Designing a nanobody against a Paracoccaceae response regulator

The target was a two-component response regulator from Paracoccaceae, possibly a single domain of it: MTFSDLSVLHVEDEIIVAIETASVLADLGFGSVRVAHTLKSAESLVLAERFDVALLDVNLGNGERTIELGIALRERGTHVIFASGYNKCELGERLQSFDFIEKPLSRSDIEEVIHDILTARMSA

The starting nanobody, numbered sequentially along its chain: QVQLVESGGGLVQPGRSLRLSCAASGYTFRFLNRAWYRQAPGKQRELVASISSKGSTYYADSVKGRFTISRDNGKNTVYLQMNSLKPEDTAVYYCNVGGPSYWGQGTQVTVSS

Co-folded model of the target and the binder:
């Protein structure tokens, strides 16, 4: 299955992690993989482009959080997945309705969640 | 076609238990978040419990210690065990799969003497 018509946004402040994750996303076959390392640059990308999937690190290294960005993206029809070093129950009620991956991100975790999302979308 | 079907609701007396089930068909959701929400008359839909693909759970304060969420990926089903039911638990209960939201049609739970 190819995702060549689909686009994904990854927001991650740690550059090595972002590069590794973007490589996994490209290997899955997304036609567009965009990476932002700050909330400001992520917001600029969202204003300029549409995304089918967003993989958002909840906490960025400067104390900023991607929670409001993720909520706004979901309201626009983007499937939002949050990633964090904390387990889901520690992140508060607002994140409990989103898909979630505990860091450290593994290739299999990313592949499994994204394949479920996109396969279910195609079945609908 | 993806479908979610809730079952197990009913009318029960306070203090009793019910077990809700949500069976998914059309696709097996092994790796997505599953959740139960409820909506009482005149109120907004609220989160009751959620469970991640790796089994991490969350409960609303109003149900902690009384309700237990679980999932069985082999049966493509999520459950809500509801113990010590109270009249304020009366609501339509909906199951949800994460993402842009697949929802069931709901099952009524009524707790009344």
């Amino acid at each position: 299955m190819t995702f060549s018509d689909l686009s994904v946004l990854h927001v991650e402040d740690e550059i090595i992690v972002a590069i590794e994750t973007a490589s996994v996303l490209a290997d899955l076959g997304f036609g567009s993989v965009r990476v932002a390392h700050t909330l400001k640059s992520a917001e600029s990308l969202v204003l300029a482009e549409r995304f089918d999937v967003a993989l958002l690190d909840v906490n960025l290294g400067n104390g900023e959080r991607t929670i409001e960005l993720g909520i706004a993206l979901r309201e626009r029809g983007t499937h939002v997945i949050f990633a964090s070093g904390y387990n889901k129950c520690e992140l508060g009620e607002r994140l409990q309705s989103f898909d979630f991956i505990e860091k450290p991100l593994s290739r299999s975790d990313i592949e499994e969640v994204i394949h479920d999302i996109l396969t279910a979308r195609m079945s609908a | 076609q993806v479908q979610l079907v809730e079952s197990g609701g009913g009318l029960v007396q306070p203090g009793r238990s019910l077990r809700l089930s949500c069976a998914a068909s059309g696709y097996t959701f092994r790796f997505l978040n599953r959740a139960w929400y409820r909506q009482a008359p005149g109120k907004q839909r609220e989160l009751v419990a959620s469970i991640s693909s790796k089994g991490s759970t969350y409960y609303a304060d109003s149900v902690k210690g009384r309700f237990t969420i679980s999932r069985d990926n082999g049966k493509n089903t999520v459950y809500l065990q509801m113990n010590s039911l109270k009249p304020e638990d009366t609501a339509v209960y909906y199951c949800n799969v994460g993402g842009p939201s697949y929802w069931g049609q709901g099952t009524q739970v009524t707790v009344s003497s």

All structures and binding effects described here were predicted by computation, and none was measured.

The first variant combined R30->A in CDR1, S50->T in CDR2 and G99->S in CDR3. With these, the binder was predicted to hold the target far less firmly. In the parent, S50 hydrogen-bonded to the target's Q96, while R30 used its backbone to bond to target D116, as G99 did to H79 and D99. The variant could not be placed reliably, leaving the cause open, and the starting design remained the parent.

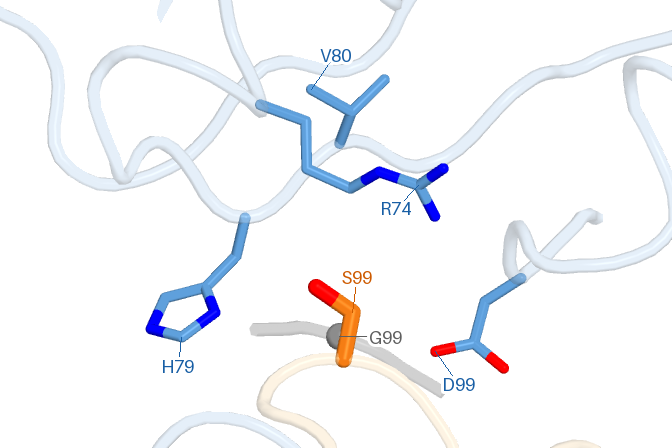
G99->S near target R74, H79, V80 and D99, with the old side chain gray, the new one orange and target residues blue. Dashes in these pictures mark polar contacts in a single prediction; the text follows the consensus of the predictions, so the two can differ.

Following F29->I in CDR1 and S53->G in CDR2, the binder was expected to bind much more tightly. F29 had rested against the target's A120, whereas I29 only grazed D116 and A120, and position 53 made no lasting contact either way. The binder's Y27 left D116, but its framework gained: V2 formed a backbone hydrogen bond with target A120, Y37 met S97 and L47 met E93. The smaller residues may have let the binder settle differently. This became the parent.

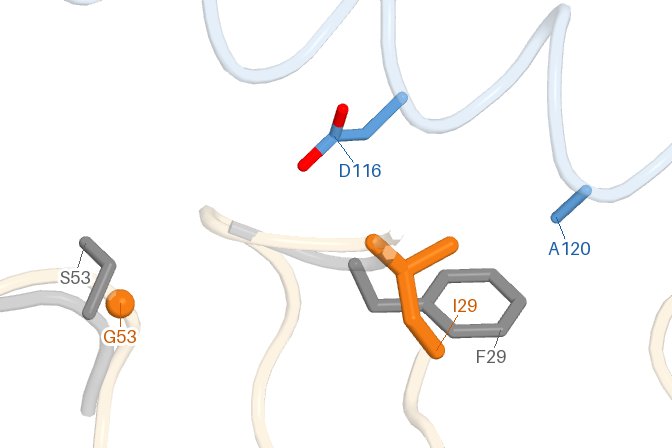
F29->I and S53->G, with target D116 and A120.

With F31->Y in CDR1 and S56->T in CDR2, the modelled target was engaged about as well as by the parent. Tyrosine lay against the target's helical E112, V113 and D116 just as phenylalanine had, keeping the backbone bond to D116, so its hydroxyl seemed to be tolerated. Binder position 56 traded contact with target K88 for a glancing touch on C89. The parent was kept.

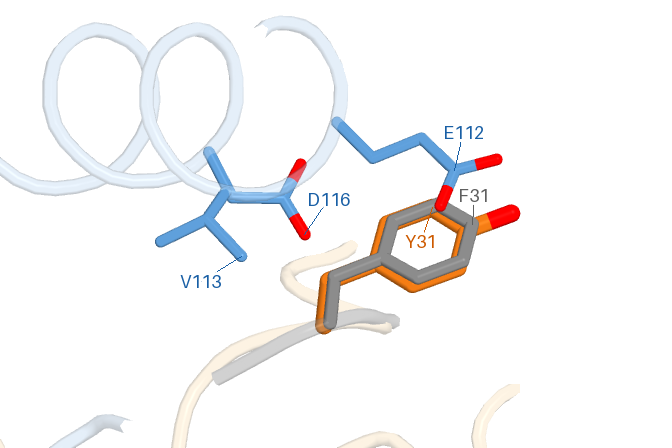
F31->Y beside target E112, V113 and D116.

With L32->F in CDR1 and Y58->R in CDR2, the predicted hold was far weaker. The binder's L32 had nestled among target D99, D116 and I117, and its Y58 had covered C89, G92, E93 and Q96. No trustworthy complex emerged. Phenylalanine may have been too bulky, or flexible arginine a poor substitute for a flat ring. Both were dropped.

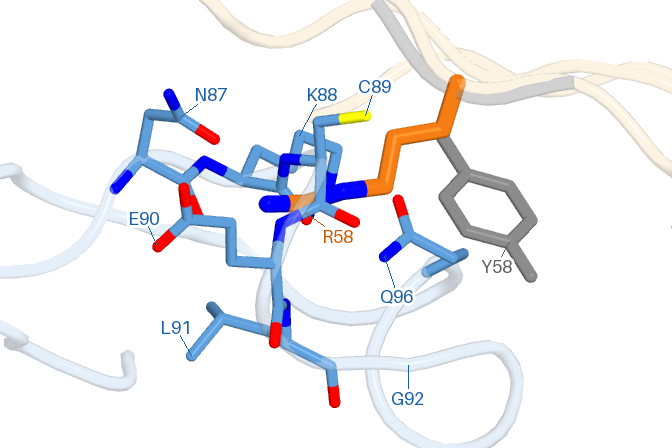
Y58->R, laid onto the parent's pose, near target K88, C89, G92 and Q96.

After N33->I in CDR1 and G98->Y and G99->Y in CDR3, the binder was expected to bind far less tightly. Its N33 had hydrogen-bonded to target K88 and the backbone of Q96, which an isoleucine side chain cannot do. The glycines lay by the target's S97 to D99 loop, where rings might not fit. Without a dependable pose these explanations remained guesses, and the parent stood.

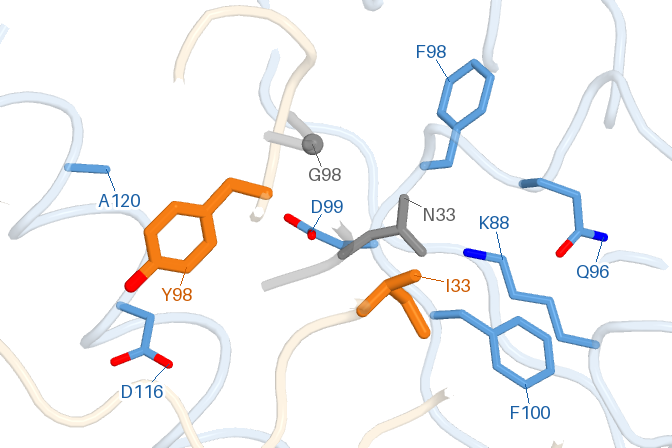
N33->I and G98->Y, with target K88, Q96, F98 and D99.

With R30->Q and F31->Y in CDR1 and N96->S in CDR3, the target was engaged better in the prediction. Binder positions 30 and 31 kept their contacts, including backbone bonds to target D116, and position 96 lost a faint touch on S97. Meanwhile the binder's N33 settled against S97, Y37 hydrogen-bonded to it, and I29 reached A120. F31->Y had appeared in a neutral variant, hinting that the other mutations mattered, though neither was isolated. All three entered the new parent.

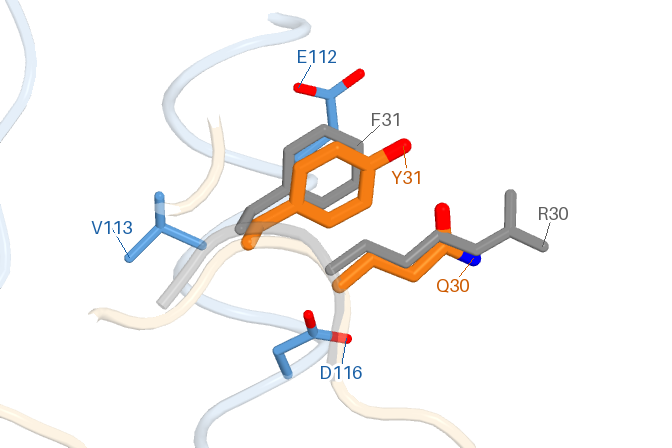
F31->Y and R30->Q, with target E112, V113 and D116.

With I29->Y and N33->T in CDR1 and S50->M in CDR2, the modelled binder held on far less firmly. Y29 added a hydrogen bond to target S123. However, T33 lacked asparagine's bond to target K88 despite finding others at F98 and D99, and M50 merely leaned on Q96, whose backbone serine had bonded. The binder's S101 also left target H79. These polar losses may have outweighed the gains, and the variant was discarded.

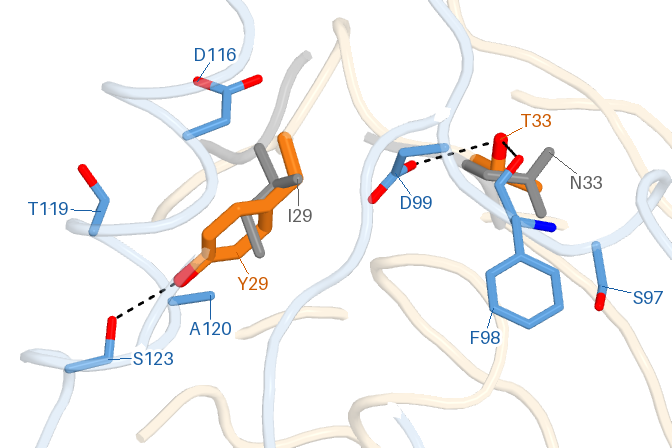
N33->T and I29->Y, with target S97, F98, D99, A120 and S123.

Following S56->N in CDR2 and Y102->V in CDR3, predicted binding was much looser. The binder's Y102 had lain against target A120, which the shorter valine scarcely reached, while position 56 gave up only a marginal touch on C89. The binder's N33, L47 and G99 also lost contacts with target S97. Removing the ring seemed the likelier cause, and the parent was unchanged.

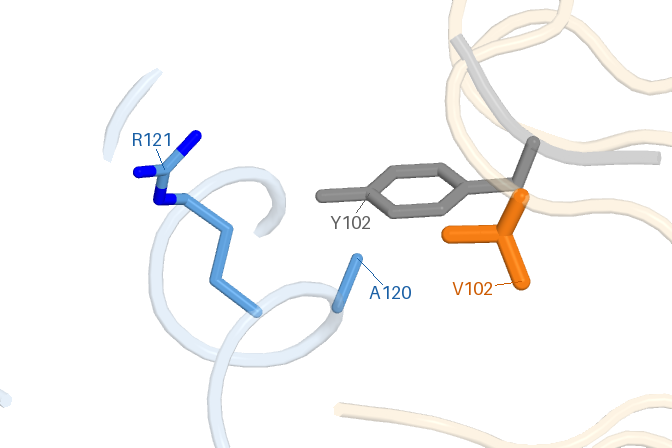
Y102->V beside target A120 and R121.

With Y27->S in CDR1 and P100->W and Y102->I in CDR3, the computed engagement was far worse. S27 touched target T119, and W100 left proline's partner R74 to spread over H79, I117, A120 and R121. I102 hardly reached A120, and the binder's Y58 lost its hydrogen bond to E93. A ring at 100 apparently could not make up for these losses, so nothing was carried forward.

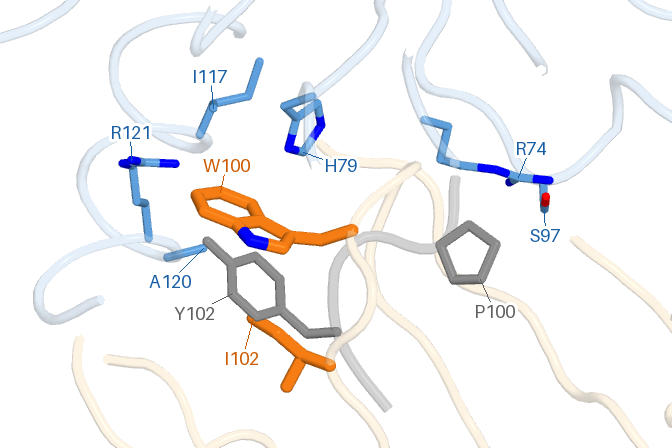
P100->W and Y102->I, with target R74, H79, I117, A120 and R121.

With Q30->H in CDR1 and G99->Y in CDR3, the binder was predicted to grip far less firmly. H30 preserved the backbone bond to target D116. Y99 lay against and hydrogen-bonded to target R74, but glycine's backbone bonds to R74 and S97 were gone. Glycine permits close approaches and unusual backbone angles, which this loop may have needed. The parent stayed.

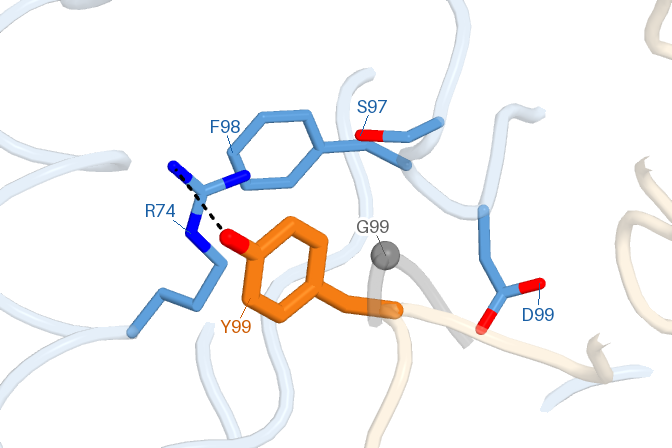
G99->Y near target R74, S97, F98 and D99.

Following A35->S at the end of CDR1 and Y102->W in CDR3, the binder was expected to bind more tightly. Where tyrosine had covered target A120, tryptophan spanned H79, A120 and R121, and its broad ring plausibly suited this patch of strand and helix. S35 added only a light touch on target S97, and the binder's L32 gained V113. The contacts pointed to tryptophan, though it was not tried alone. This variant became the parent.

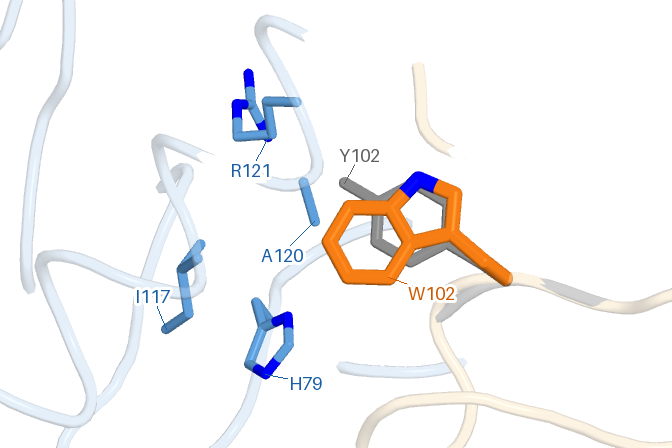
Y102->W among target H79, I117, A120 and R121.

With Y31->R in CDR1 and W102->L in CDR3, the modelled target was engaged far less well. R31 formed salt bridges with the target's acidic D109 and E112, but no longer lay against D116. L102 lost all of tryptophan's steady contacts. Exposed salt bridges often yield little because water competes for the charges, and these seemingly could not replace the rings. The parent was retained.

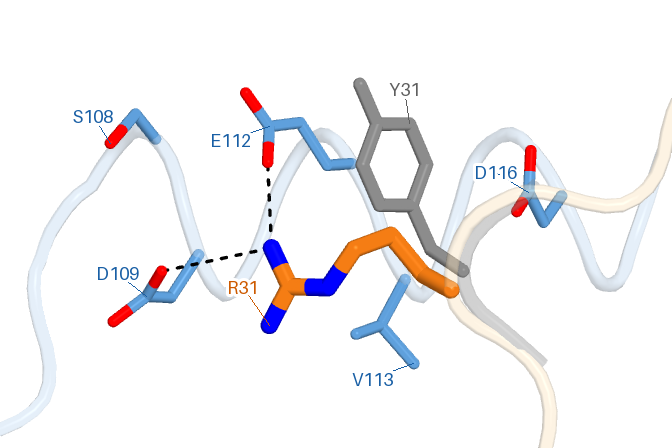
Y31->R beside target D109, E112, V113 and D116.

With Y31->I and N33->G, both in CDR1, the predicted hold was much weaker. The binder's Y31 had covered the target helix at E112, V113 and D116, and its N33 had fitted against S97, F98 and D99. Trimming both probably removed too much support, although no credible pose was available to check. Neither was kept.

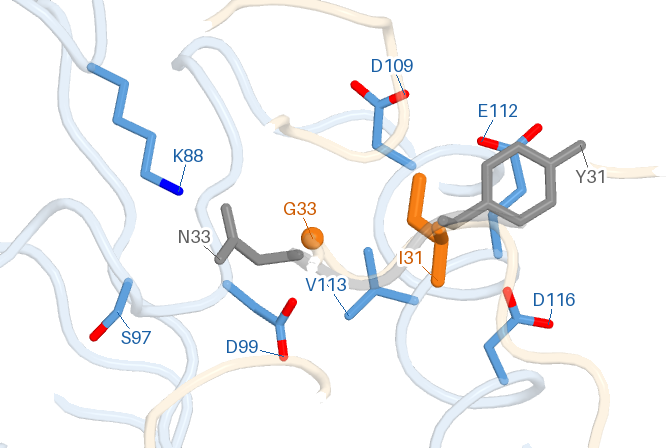
Y31->I and N33->G, laid onto the parent's pose, with target S97, D99, E112, V113 and D116.

After Y27->L and Y31->M in CDR1 and G99->S in CDR3, the binder was expected to bind far less tightly. L27 still met target T119, but M31 kept only the backbone bond at D116. S99 made new hydrogen bonds to target V80 and D99 while losing the one to S97, and the binder's L32, N33 and Y58 each lost a contact. The new bonds may have come at the expense of the wider fit, and the parent stood.

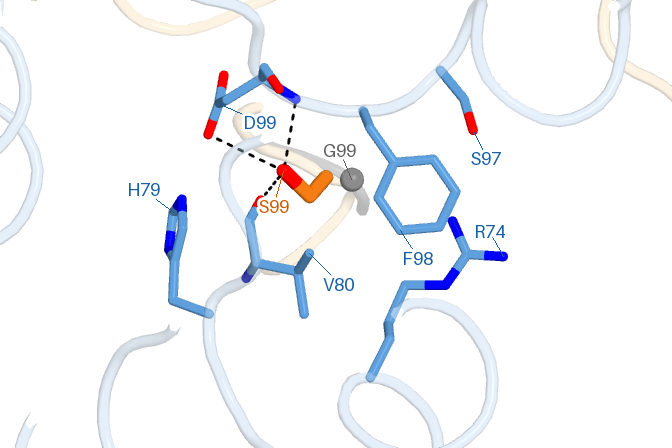
G99->S among target R74, V80, S97, F98 and D99.

With L32->S and A35's replacement changed again by S35->D in CDR1, plus S50->D in CDR2, predicted engagement was far worse. The binder's L32 had reached the target's nonpolar V113 and I117, which small, polar serine would cover poorly. The aspartates put negative charge near target Q96 and S97, on a face already rich in acids. The pose was too uncertain to confirm either explanation, and the variant was dropped.

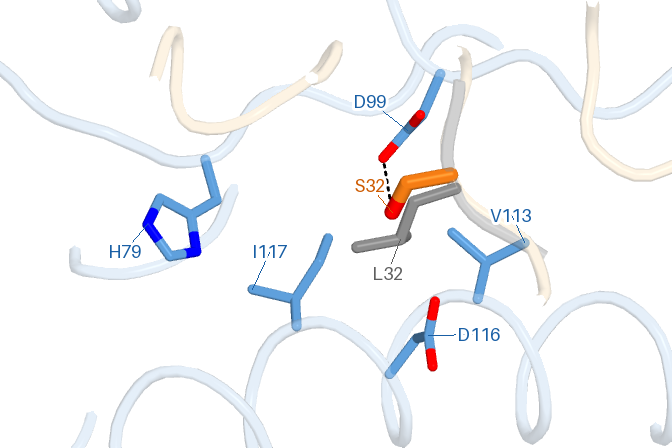
L32->S near target D99, V113, D116 and I117.

With I29->F, Y31->L and L32->A, all in CDR1, the modelled binder held the target far less firmly. F29 lay against target D116 and A120, and L31 slid toward D109. A32 made a backbone bond to D116 but none of leucine's side-chain contacts. The binder shifted, breaking the bonds from its V2 to target A120 and its Y37 to S97, which suggested that CDR1 helped position the framework. The parent remained.

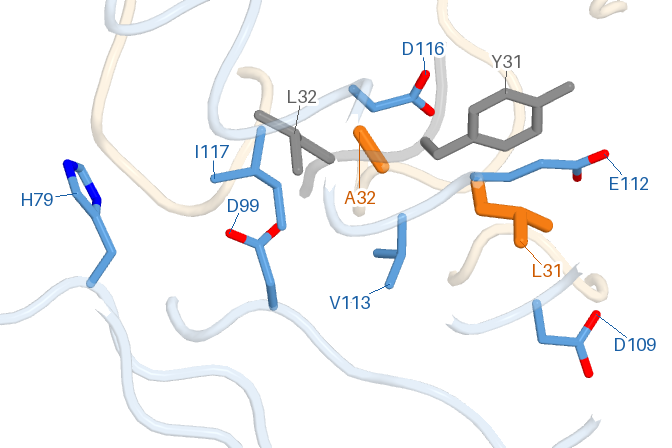
Y31->L and L32->A, with target D109, E112, V113, D116 and I117.

Following S50->Y in CDR2 and S101->N in CDR3, predicted binding was much looser. N101 kept serine's hydrogen bond to target H79. Y50 kept the bond to the backbone of target Q96 and added contacts with its side chain and K88. Yet the binder's L32 lost V113, and its N33 no longer fitted against S97 and D99, so the larger ring may have nudged CDR1 away. This variant was set aside.

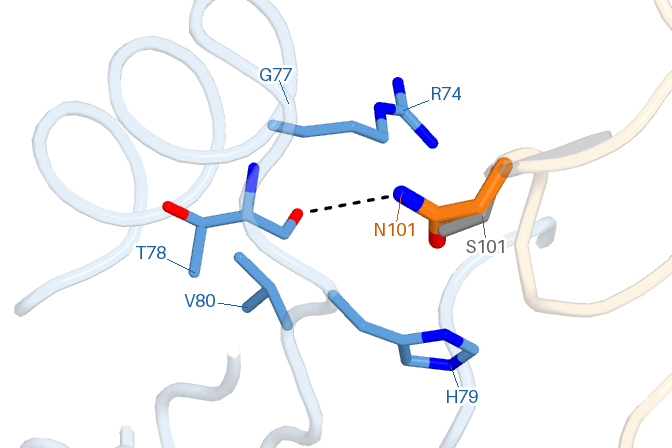
S101->N beside target R74, T78 and H79.

The best design was therefore the parent carrying F29->I, R30->Q, F31->Y, A35->S, S53->G, N96->S and Y102->W. It had a confidently modelled interface and was predicted to bind far better than the starting nanobody.

Its sequence was: QVQLVESGGGLVQPGRSLRLSCAASGYTIQYLNRSWYRQAPGKQRELVASISGKGSTYYADSVKGRFTISRDNGKNTVYLQMNSLKPEDTAVYYCSVGGPSWWGQGTQVTVSS

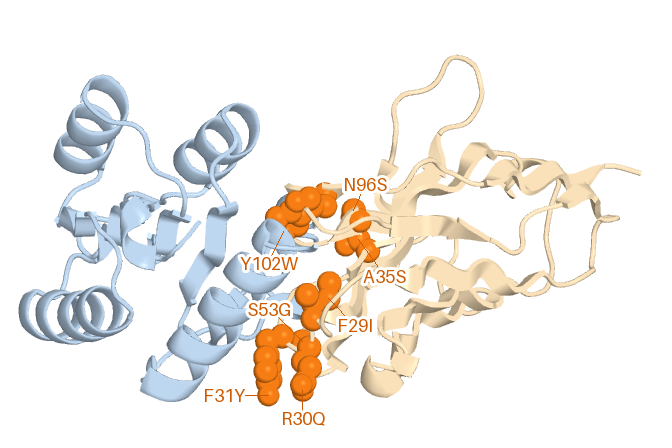
The final complex, with the target pale blue, the binder pale orange and side chains that differ from the start as orange spheres.

The predictions favored a binder that covered both the target helix from D109 to R121 and the stretch from E93 to D99, though every preference was inferred from combined mutations. On the helix, they favored an aromatic ring at binder position 31, leucine at 32, and backbone bonds from 30 and 31 to target D116. A large aromatic at binder 102, preferably tryptophan, suited target H79, A120 and R121. Along the other stretch, they favored asparagine at binder 33, a small serine at 50, tyrosine at 58 against target E93 and Q96, and glycine at 99 for backbone bonds to R74 and S97. The binder's framework contributed too, with V2 at target A120 and Y37 and L47 at S97.

The predictions disfavored variants with nonaromatic residues at binder 31 or 102, any tested replacement at 32, 33, 50 or 99, or acids at 35 and 50. Extra hydrogen bonds or salt bridges repeatedly failed to compensate when the fit elsewhere was lost.